# Tuning a nanobody against a BrnT family toxin

The target is a BrnT family toxin from Sphaerochaeta, or possibly one domain of it. The site centres on a strand running from Leu33 to Ala36, flanked by Trp38, a hydrophobic patch around Phe27 and Ile71, and a helical stretch carrying Tyr90 and Arg94.

Target sequence: MYTWDPEKSKKNKKKHGFSFEDIADVFDDPNLLDWADWEHSTLEETRYQCIGRHGIYLVIMIAYTDRNGVIRIISAREASPREKKAYYEYEEKRR

Starting nanobody: QVQLQESGGGLVQAGGSLRLSCAASGSIFRPHEMGWYRQAPGKQRELVAVINPLETYYADSVKGRFTISRDNAKNTVYLQMDSLRPEDTAVYYCNAYRRYNNPADYWGQGTQVTVSS

Computed backbone of the complex, before any changes:
Amino acid sequence: MYTWDPEKSKKNKKKHGFSFEDIADVFDDPNLLDWADWEHSTLEETRYQCIGRHGIYLVIMIAYTDRNGVIRIISAREASPREKKAYYEYEEKRR
Amino acid sequence: QVQLQESGGGLVQAGGSLRLSCAASGSIFRPHEMGWYRQAPGKQRELVAVINPLETYYADSVKGRFTISRDNAKNTVYLQMDSLRPEDTAVYYCNAYRRYNNPADYWGQGTQVTVSS
């Protein structure tokens, strides 16, 4: 289950070419790489970051919160070269 | 089952250095985060340092003196502790954490660090 600010999703589409709805499938990536964002978390709400694939072309960085399995997407963009390197370094290659 | 084993603790004089290591064994799914926490007698366990795939984070009390690093091939995390102070005396605990794709939250038994004046 996903939620987001509709205005942020529209701005994201204008800026990056995809809305939060377009890339929510990133959370289905079996190689999803995620961690807590210590800099942006508060006592009331932990913020997370993740890197995952959207389709076959894109590797996406998402900032989000998670309350009992309800994911609130805060921002999303294509991963930087450094972030893509981390994603592939952690990729599980057992087939 | 994953097991975490800390090593490198001990007694050191103020101003000295120690290097802690923590190796994860068992299941080989790589933790996304590893970190060090510490607990002095009568105090709450507190964060010392965390390393994730992109960044490191430090408690203000250790910033500039401690360095966390990680060897992903060995699933081992290190804490280099320089300019040690008596206030750093505590049991240091290793943590390995992963939220997605084989979730994990493992803690070591702890290693004692004692800094004498």

All structures here are computed, and every change in binding is a prediction rather than a measurement. Numbering is sequential along each chain, with no antibody scheme. Mutations are always in the nanobody, and each mutant is compared with the reference, the best design so far.

## The central strand and its flanks

What do L54S and R99N do? Leu54 in CDR2 rests against the target's Trp35, Arg82 and Glu83, while Arg99 in CDR3 forms salt bridges with its Asp34 and Asp66. Predicted affinity is much lower. The mutant cannot be placed reliably on the target, so its contacts are unknown.

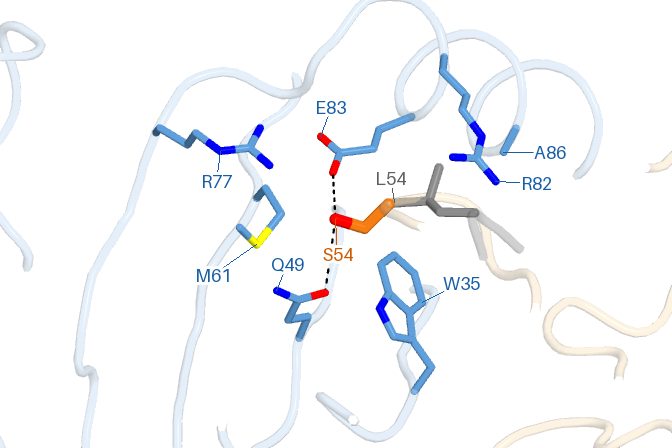
L54S near the target's Trp35, Arg82 and Glu83, with the old side chain gray, the new one orange and target residues blue. Only one of the repeated predictions is pictured each time, with dashes for its possible hydrogen bonds; a bond that most other predictions lack is treated as absent in the text.

How about P31D, R99P and Y100F? Pro31 in CDR1 grazes the target's Tyr90, Arg99 holds its salt bridges, and Tyr100 lies against the target's Leu32 and Asp34. Predicted affinity is higher, making this the reference. Asp31 pairs with the target's Arg94, Pro99 sits against its Asp34, Trp35 and Tyr48, and Phe100 also reaches its Phe27 and Ile71. Complementary charge and better hydrophobic packing could both contribute.

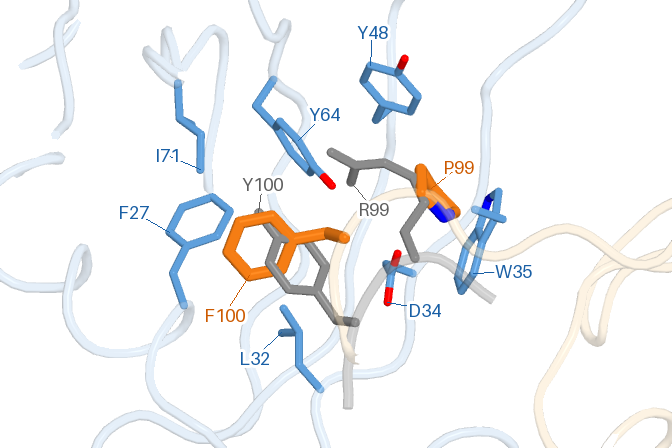
Y100F and R99P with the target's Phe27, Asp34, Trp35 and Ile71.

What does N101R do alone? Asn101 in CDR3 hydrogen-bonds to the target's backbone at Pro30, Leu32 and Asp34. The mutant has lower predicted affinity. Arg101 adds a hydrogen bond to the target's Tyr90 but approaches its positive Arg94, and the nanobody's Arg98 loses a salt bridge to Asp34. Those costs may outweigh the gain in this background.

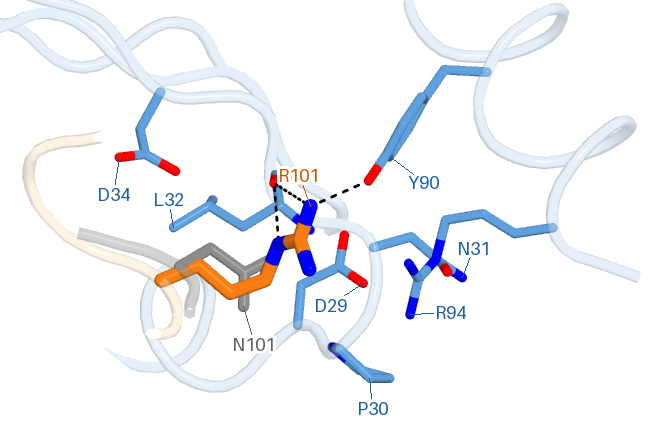
N101R with the target's Leu32, Tyr90 and Arg94.

What follows from R30K, Y97F and P99N? Arg30 touches the target's Lys93 and Arg94, Tyr97 its Trp38, and Pro99 its central strand and Tyr48. Predicted affinity falls sharply. Lys30 keeps only Lys93, Phe97 still meets Trp38, and Asn99 merely brushes Asp34. The nanobody's Asp31 also switches from Arg94 to Lys93. Lost packing at position 99 is one plausible cause.

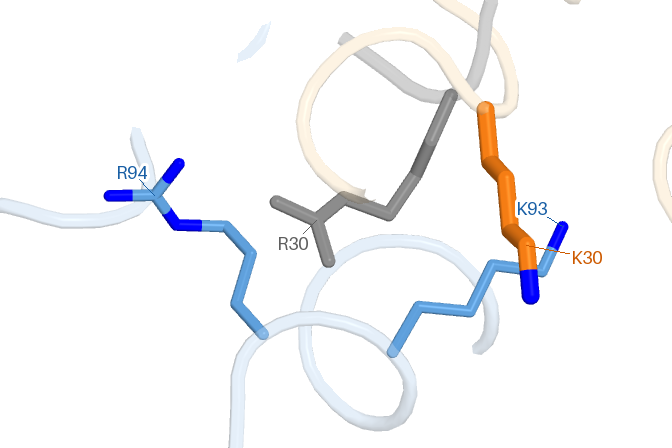
R30K with the target's Lys93 and Arg94.

Can Y57I, Y97F and F100L stand in for the present rings? Tyr57 and Tyr97 both touch the target's Trp38, and Phe100 occupies its hydrophobic patch. Predicted affinity is far lower. Ile57 loses the target's Glu39, Phe97 moves to its Tyr48, and Leu100 retains the patch. These modest shifts do not explain so large a drop.

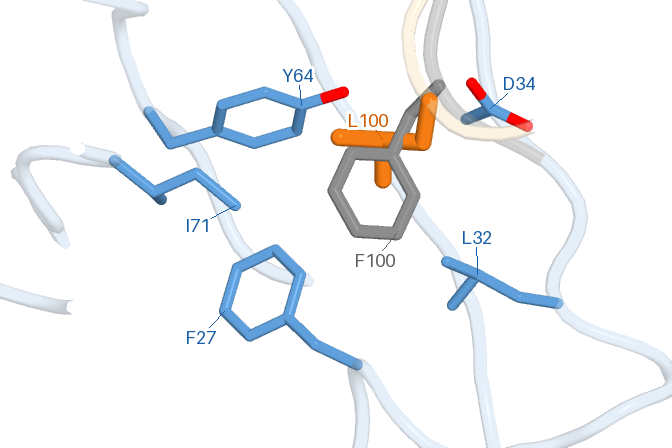
F100L with the target's Phe27, Leu32 and Ile71.

What happens with E33Q? Glu33 in CDR1 lies against the target's Trp35 and hydrogen-bonds to its Trp38. Predicted affinity rises, and this mutant becomes the reference. Gln33 nestles against Trp35 and Ala36, hydrogen-bonding to the Ala36 backbone. An amide can donate a hydrogen bond and is cheaper to bury than a carboxylate, which probably suits this spot.

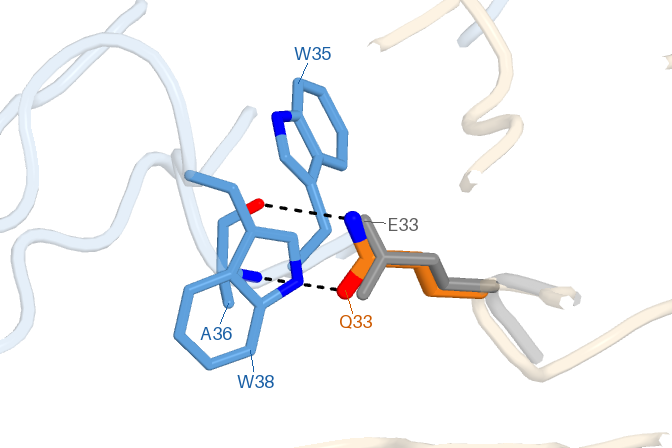
E33Q with the target's Trp35, Ala36 and Trp38.

## Around the target's Arg94 and Asp34

How do R30I, D31G and N101V fare? Arg30 touches the target's Tyr90, Lys93 and Arg94, Asp31 pairs with Arg94, and Asn101 bonds to the target's backbone. Together they give lower predicted affinity. Ile30 keeps Tyr90 and Lys93, but Gly31 cannot form the salt bridge, and Val101 loses the hydrogen bonds to Pro30 and Leu32. Either polar loss could matter.

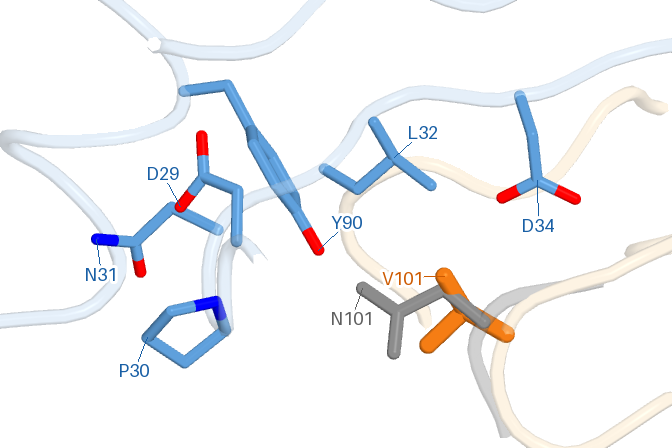
N101V with the target's Pro30, Leu32 and Asp34.

What about going back with P99R? Pro99 fits against the target's Asp34, Trp35 and Tyr48. Predicted affinity is lower. Arg99 regains the salt bridge to the target's Asp66 and bonds to Asp34 through its backbone, but gives up the packing. Proline's compact, rigid ring seems worth more here than a charge pair.

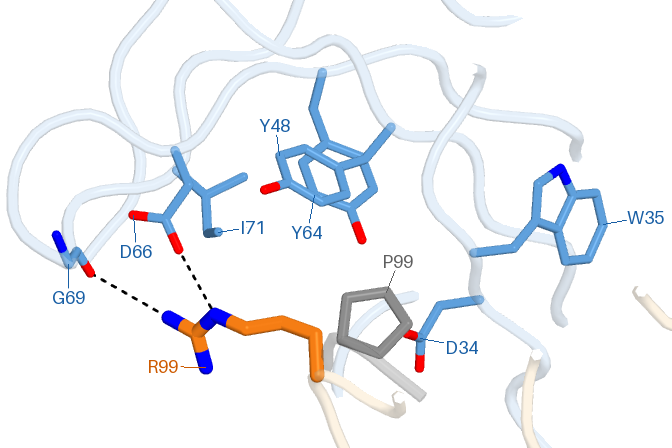
P99R with the target's Asp34, Tyr48 and Asp66.

What comes of D31T, Y57L and P99A? The old residues meet the target's Arg94, Trp38 and central strand, respectively. Predicted affinity drops steeply. No dependable bound arrangement emerges, so the loss cannot be traced to particular contacts.

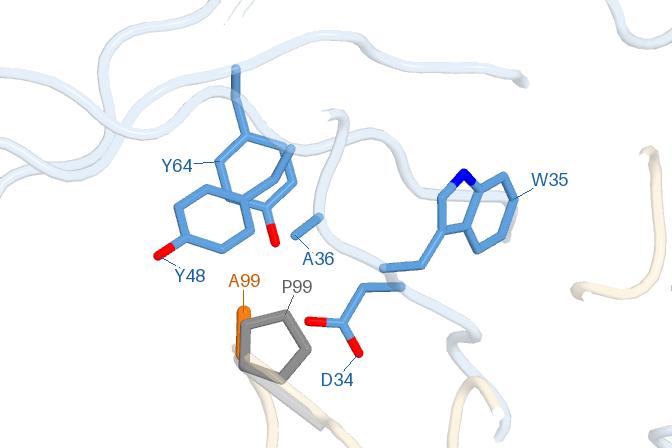
P99A with the target's Asp34, Trp35 and Tyr48.

And if P53F is paired with N101R? Pro53 in CDR2 touches the target's Leu33 and Trp35, while Asn101 bonds to its backbone. The pair has higher predicted affinity and becomes the reference. Phe53 keeps the same neighbours, Arg101 again reaches the target's Tyr90, and the nanobody's Asp31 now bonds to Tyr90 too. A larger hydrophobic surface at 53 may help, but N101R alone lowered predicted affinity before Gln33 was present, so the credit stays unassigned.

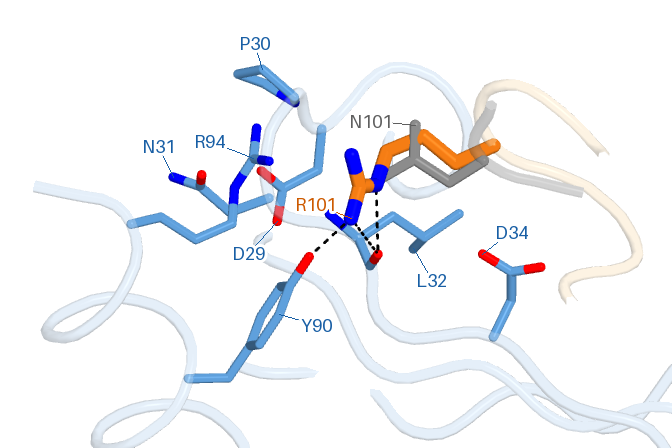
N101R with the target's Pro30, Tyr90 and Arg94.

## Ala36, Tyr90 and the target's hydrophobic patch

How does Y97W fit? Tyr97 in CDR3 now rests against the target's Ala36. Predicted affinity is much lower. Trp97 also reaches the target's Trp38 and Tyr48, yet the nanobody's Arg30 and Asp31 both lose Tyr90. The bulkier ring may shift the whole binder, a reminder that extra contacts need not mean a better fit.

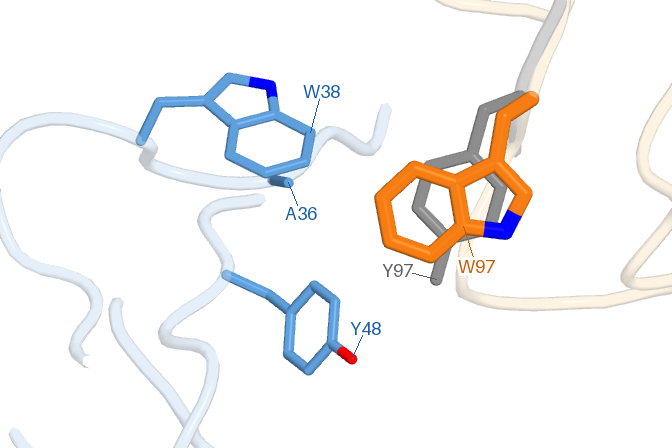
Y97W with the target's Ala36, Trp38 and Tyr48.

What do D31A, F53P and P99R do together? Asp31 engages the target's Tyr90 and Arg94, while Phe53 and Pro99 sit along its central strand. This mutant's predicted affinity is far lower. Ala31 touches Tyr90 without any polar bond, Pro53 stays by the strand, and Arg99 again trades packing for Asp66. The losses at 31 and 99 probably compound.

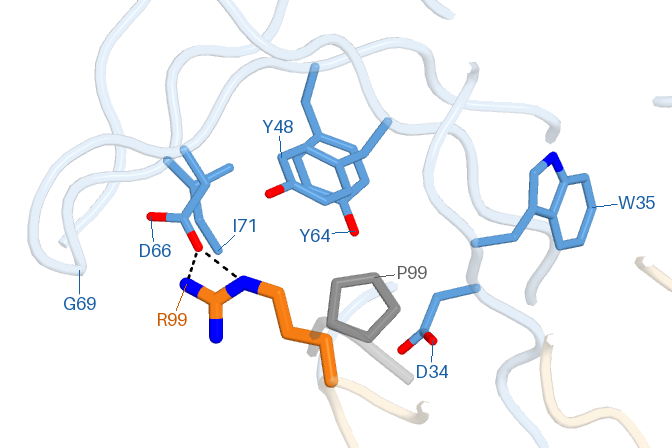
P99R with the target's Asp34, Trp35 and Asp66.

How about the hydrophobic set R30F, Y97I and R101F? Both arginines contact the target's Tyr90, and Tyr97 meets its Ala36. Predicted affinity falls a long way. Phe30 keeps Tyr90, Ile97 has no lasting partner, and Phe101 turns toward the target's Phe27 and Ile71. It may compete there with the nanobody's Phe100.

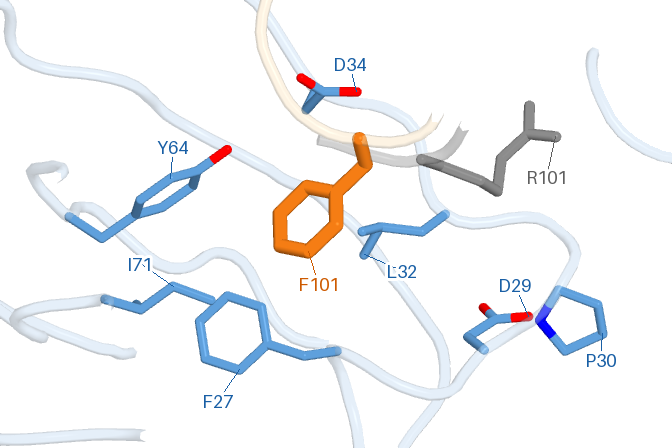
R101F with the target's Phe27, Leu32 and Ile71.

What does D31M do by itself? Asp31 hydrogen-bonds to the target's Tyr90 and forms a salt bridge with its Arg94. Much lower predicted affinity results. Met31 only leans against Arg94, and the nanobody's Arg101 loses its own bond to Tyr90. The carboxylate likely anchors this network and offsets the positive charges crowded around it.

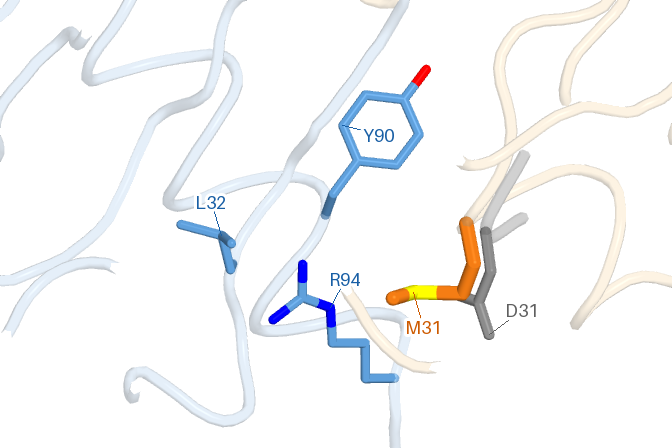
D31M with the target's Tyr90 and Arg94.

## Trp35, Trp38 and neighbouring target residues

What happens with L54Y, Y57L and Y97L? Leu54 touches the target's Trp35 and Glu83 and makes a backbone hydrogen bond to its Arg82. Tyr57 meets the target's Trp38 and Glu39, and Tyr97 its Ala36. Predicted affinity is far lower. Tyr54 keeps those neighbours without the hydrogen bond, Leu57 holds its place, and Leu97 only skims the surface. Losing that bond or either ring could be responsible.

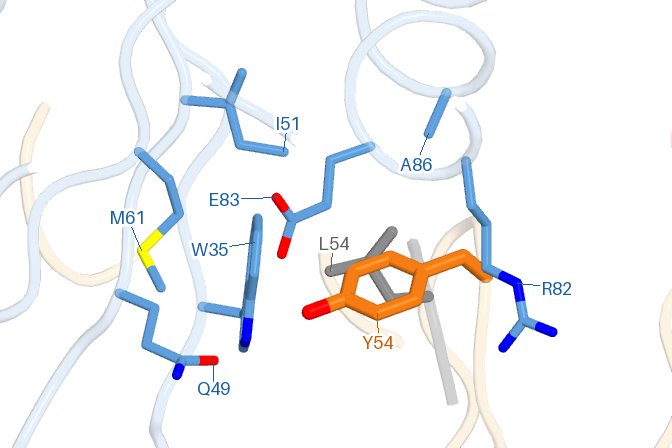
L54Y with the target's Trp35, Arg82 and Glu83.

How do E55G, Y97L and P99F fare? Glu55 sits near the target's like-charged Glu39, while Tyr97 and Pro99 line its central strand. Predicted affinity drops sharply. Gly55 and Leu97 make no consistent contact, and Phe99 spreads over the target's Trp35, Ala36 and Tyr48. Any relief from repulsion appears outweighed, perhaps by a reshaped CDR3.

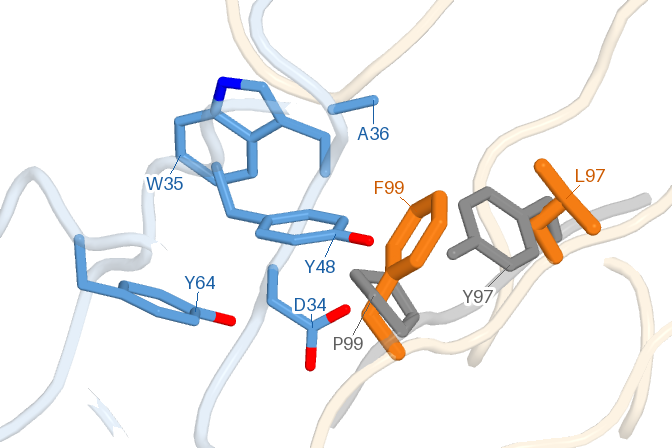
P99F and Y97L with the target's Trp35, Ala36 and Tyr48.

What about V50L with R98S? Val50 in CDR2 touches the target's Trp38, and Arg98 in CDR3 its Asp34. The pair gives much lower predicted affinity. Leu50 still meets Trp38 and Ser98 hydrogen-bonds to Asp34, but the nanobody's Arg30 and Asp31 lose the target's Tyr90. That suggests a displaced binder, with either mutation a possible cause.

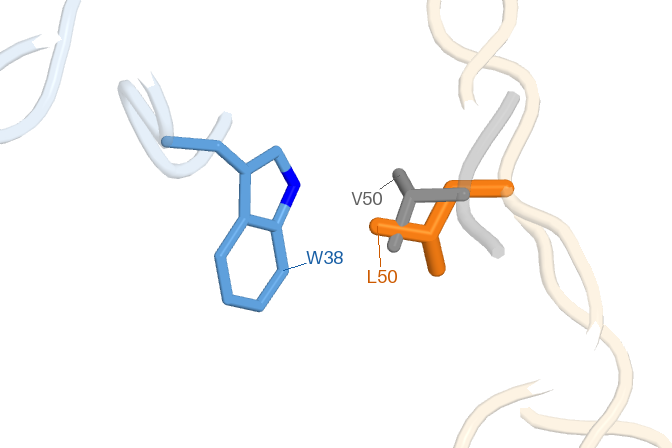
V50L with the target's Trp38.

What do E55G, Y97E and F100I bring? Glu55 lies near the target's Glu39, Tyr97 against its Ala36, and Phe100 in its hydrophobic patch. Predicted affinity is far lower. Gly55 and Glu97 make only glancing contact, Ile100 loses the target's Phe27, Leu32 and Ile71, and the nanobody's Gln33 lets go of Ala36. The vacated patch and a new charge near the strand are both plausible penalties.

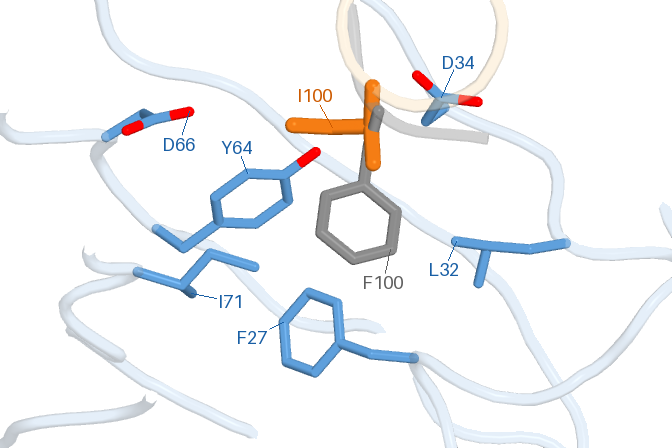
F100I with the target's Phe27, Tyr64 and Ile71.

## The whole interface

The best design carries P31D, E33Q, P53F, R99P, Y100F and N101R. Its predicted affinity is much higher than the starting nanobody's, and its interface is modelled with confidence.

Final nanobody: QVQLQESGGGLVQAGGSLRLSCAASGSIFRDHQMGWYRQAPGKQRELVAVINFLETYYADSVKGRFTISRDNAKNTVYLQMDSLRPEDTAVYYCNAYRPFRNPADYWGQGTQVTVSS

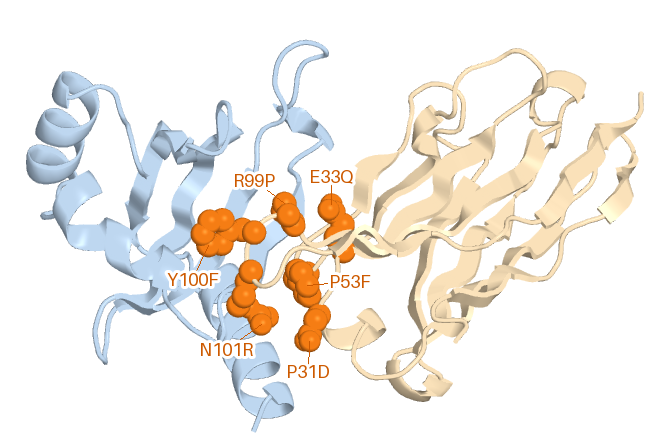
The final complex, with the target pale blue, the nanobody pale orange and side chains that differ from the start as orange spheres.

The predictions favor a binder that follows the target's central strand closely, with backbone hydrogen bonds from positions 100 and 101 to its Asp34. Single mutations give the clearest preferences: an acid at 31 facing the target's Tyr90 and Arg94, a neutral amide at 33 beside its Ala36, compact proline over arginine at 99, and tyrosine over tryptophan at 97.

Combined mutations offer weaker support for Phe100 in the target's hydrophobic patch, Phe53 and Leu54 against its Trp35, and Val50 and Tyr57 against its Trp38. Arginine at 101 is favored only in context. The predictions argue against removing the charge at 31, replacing Tyr97, or giving up close packing on the strand for an extra salt bridge.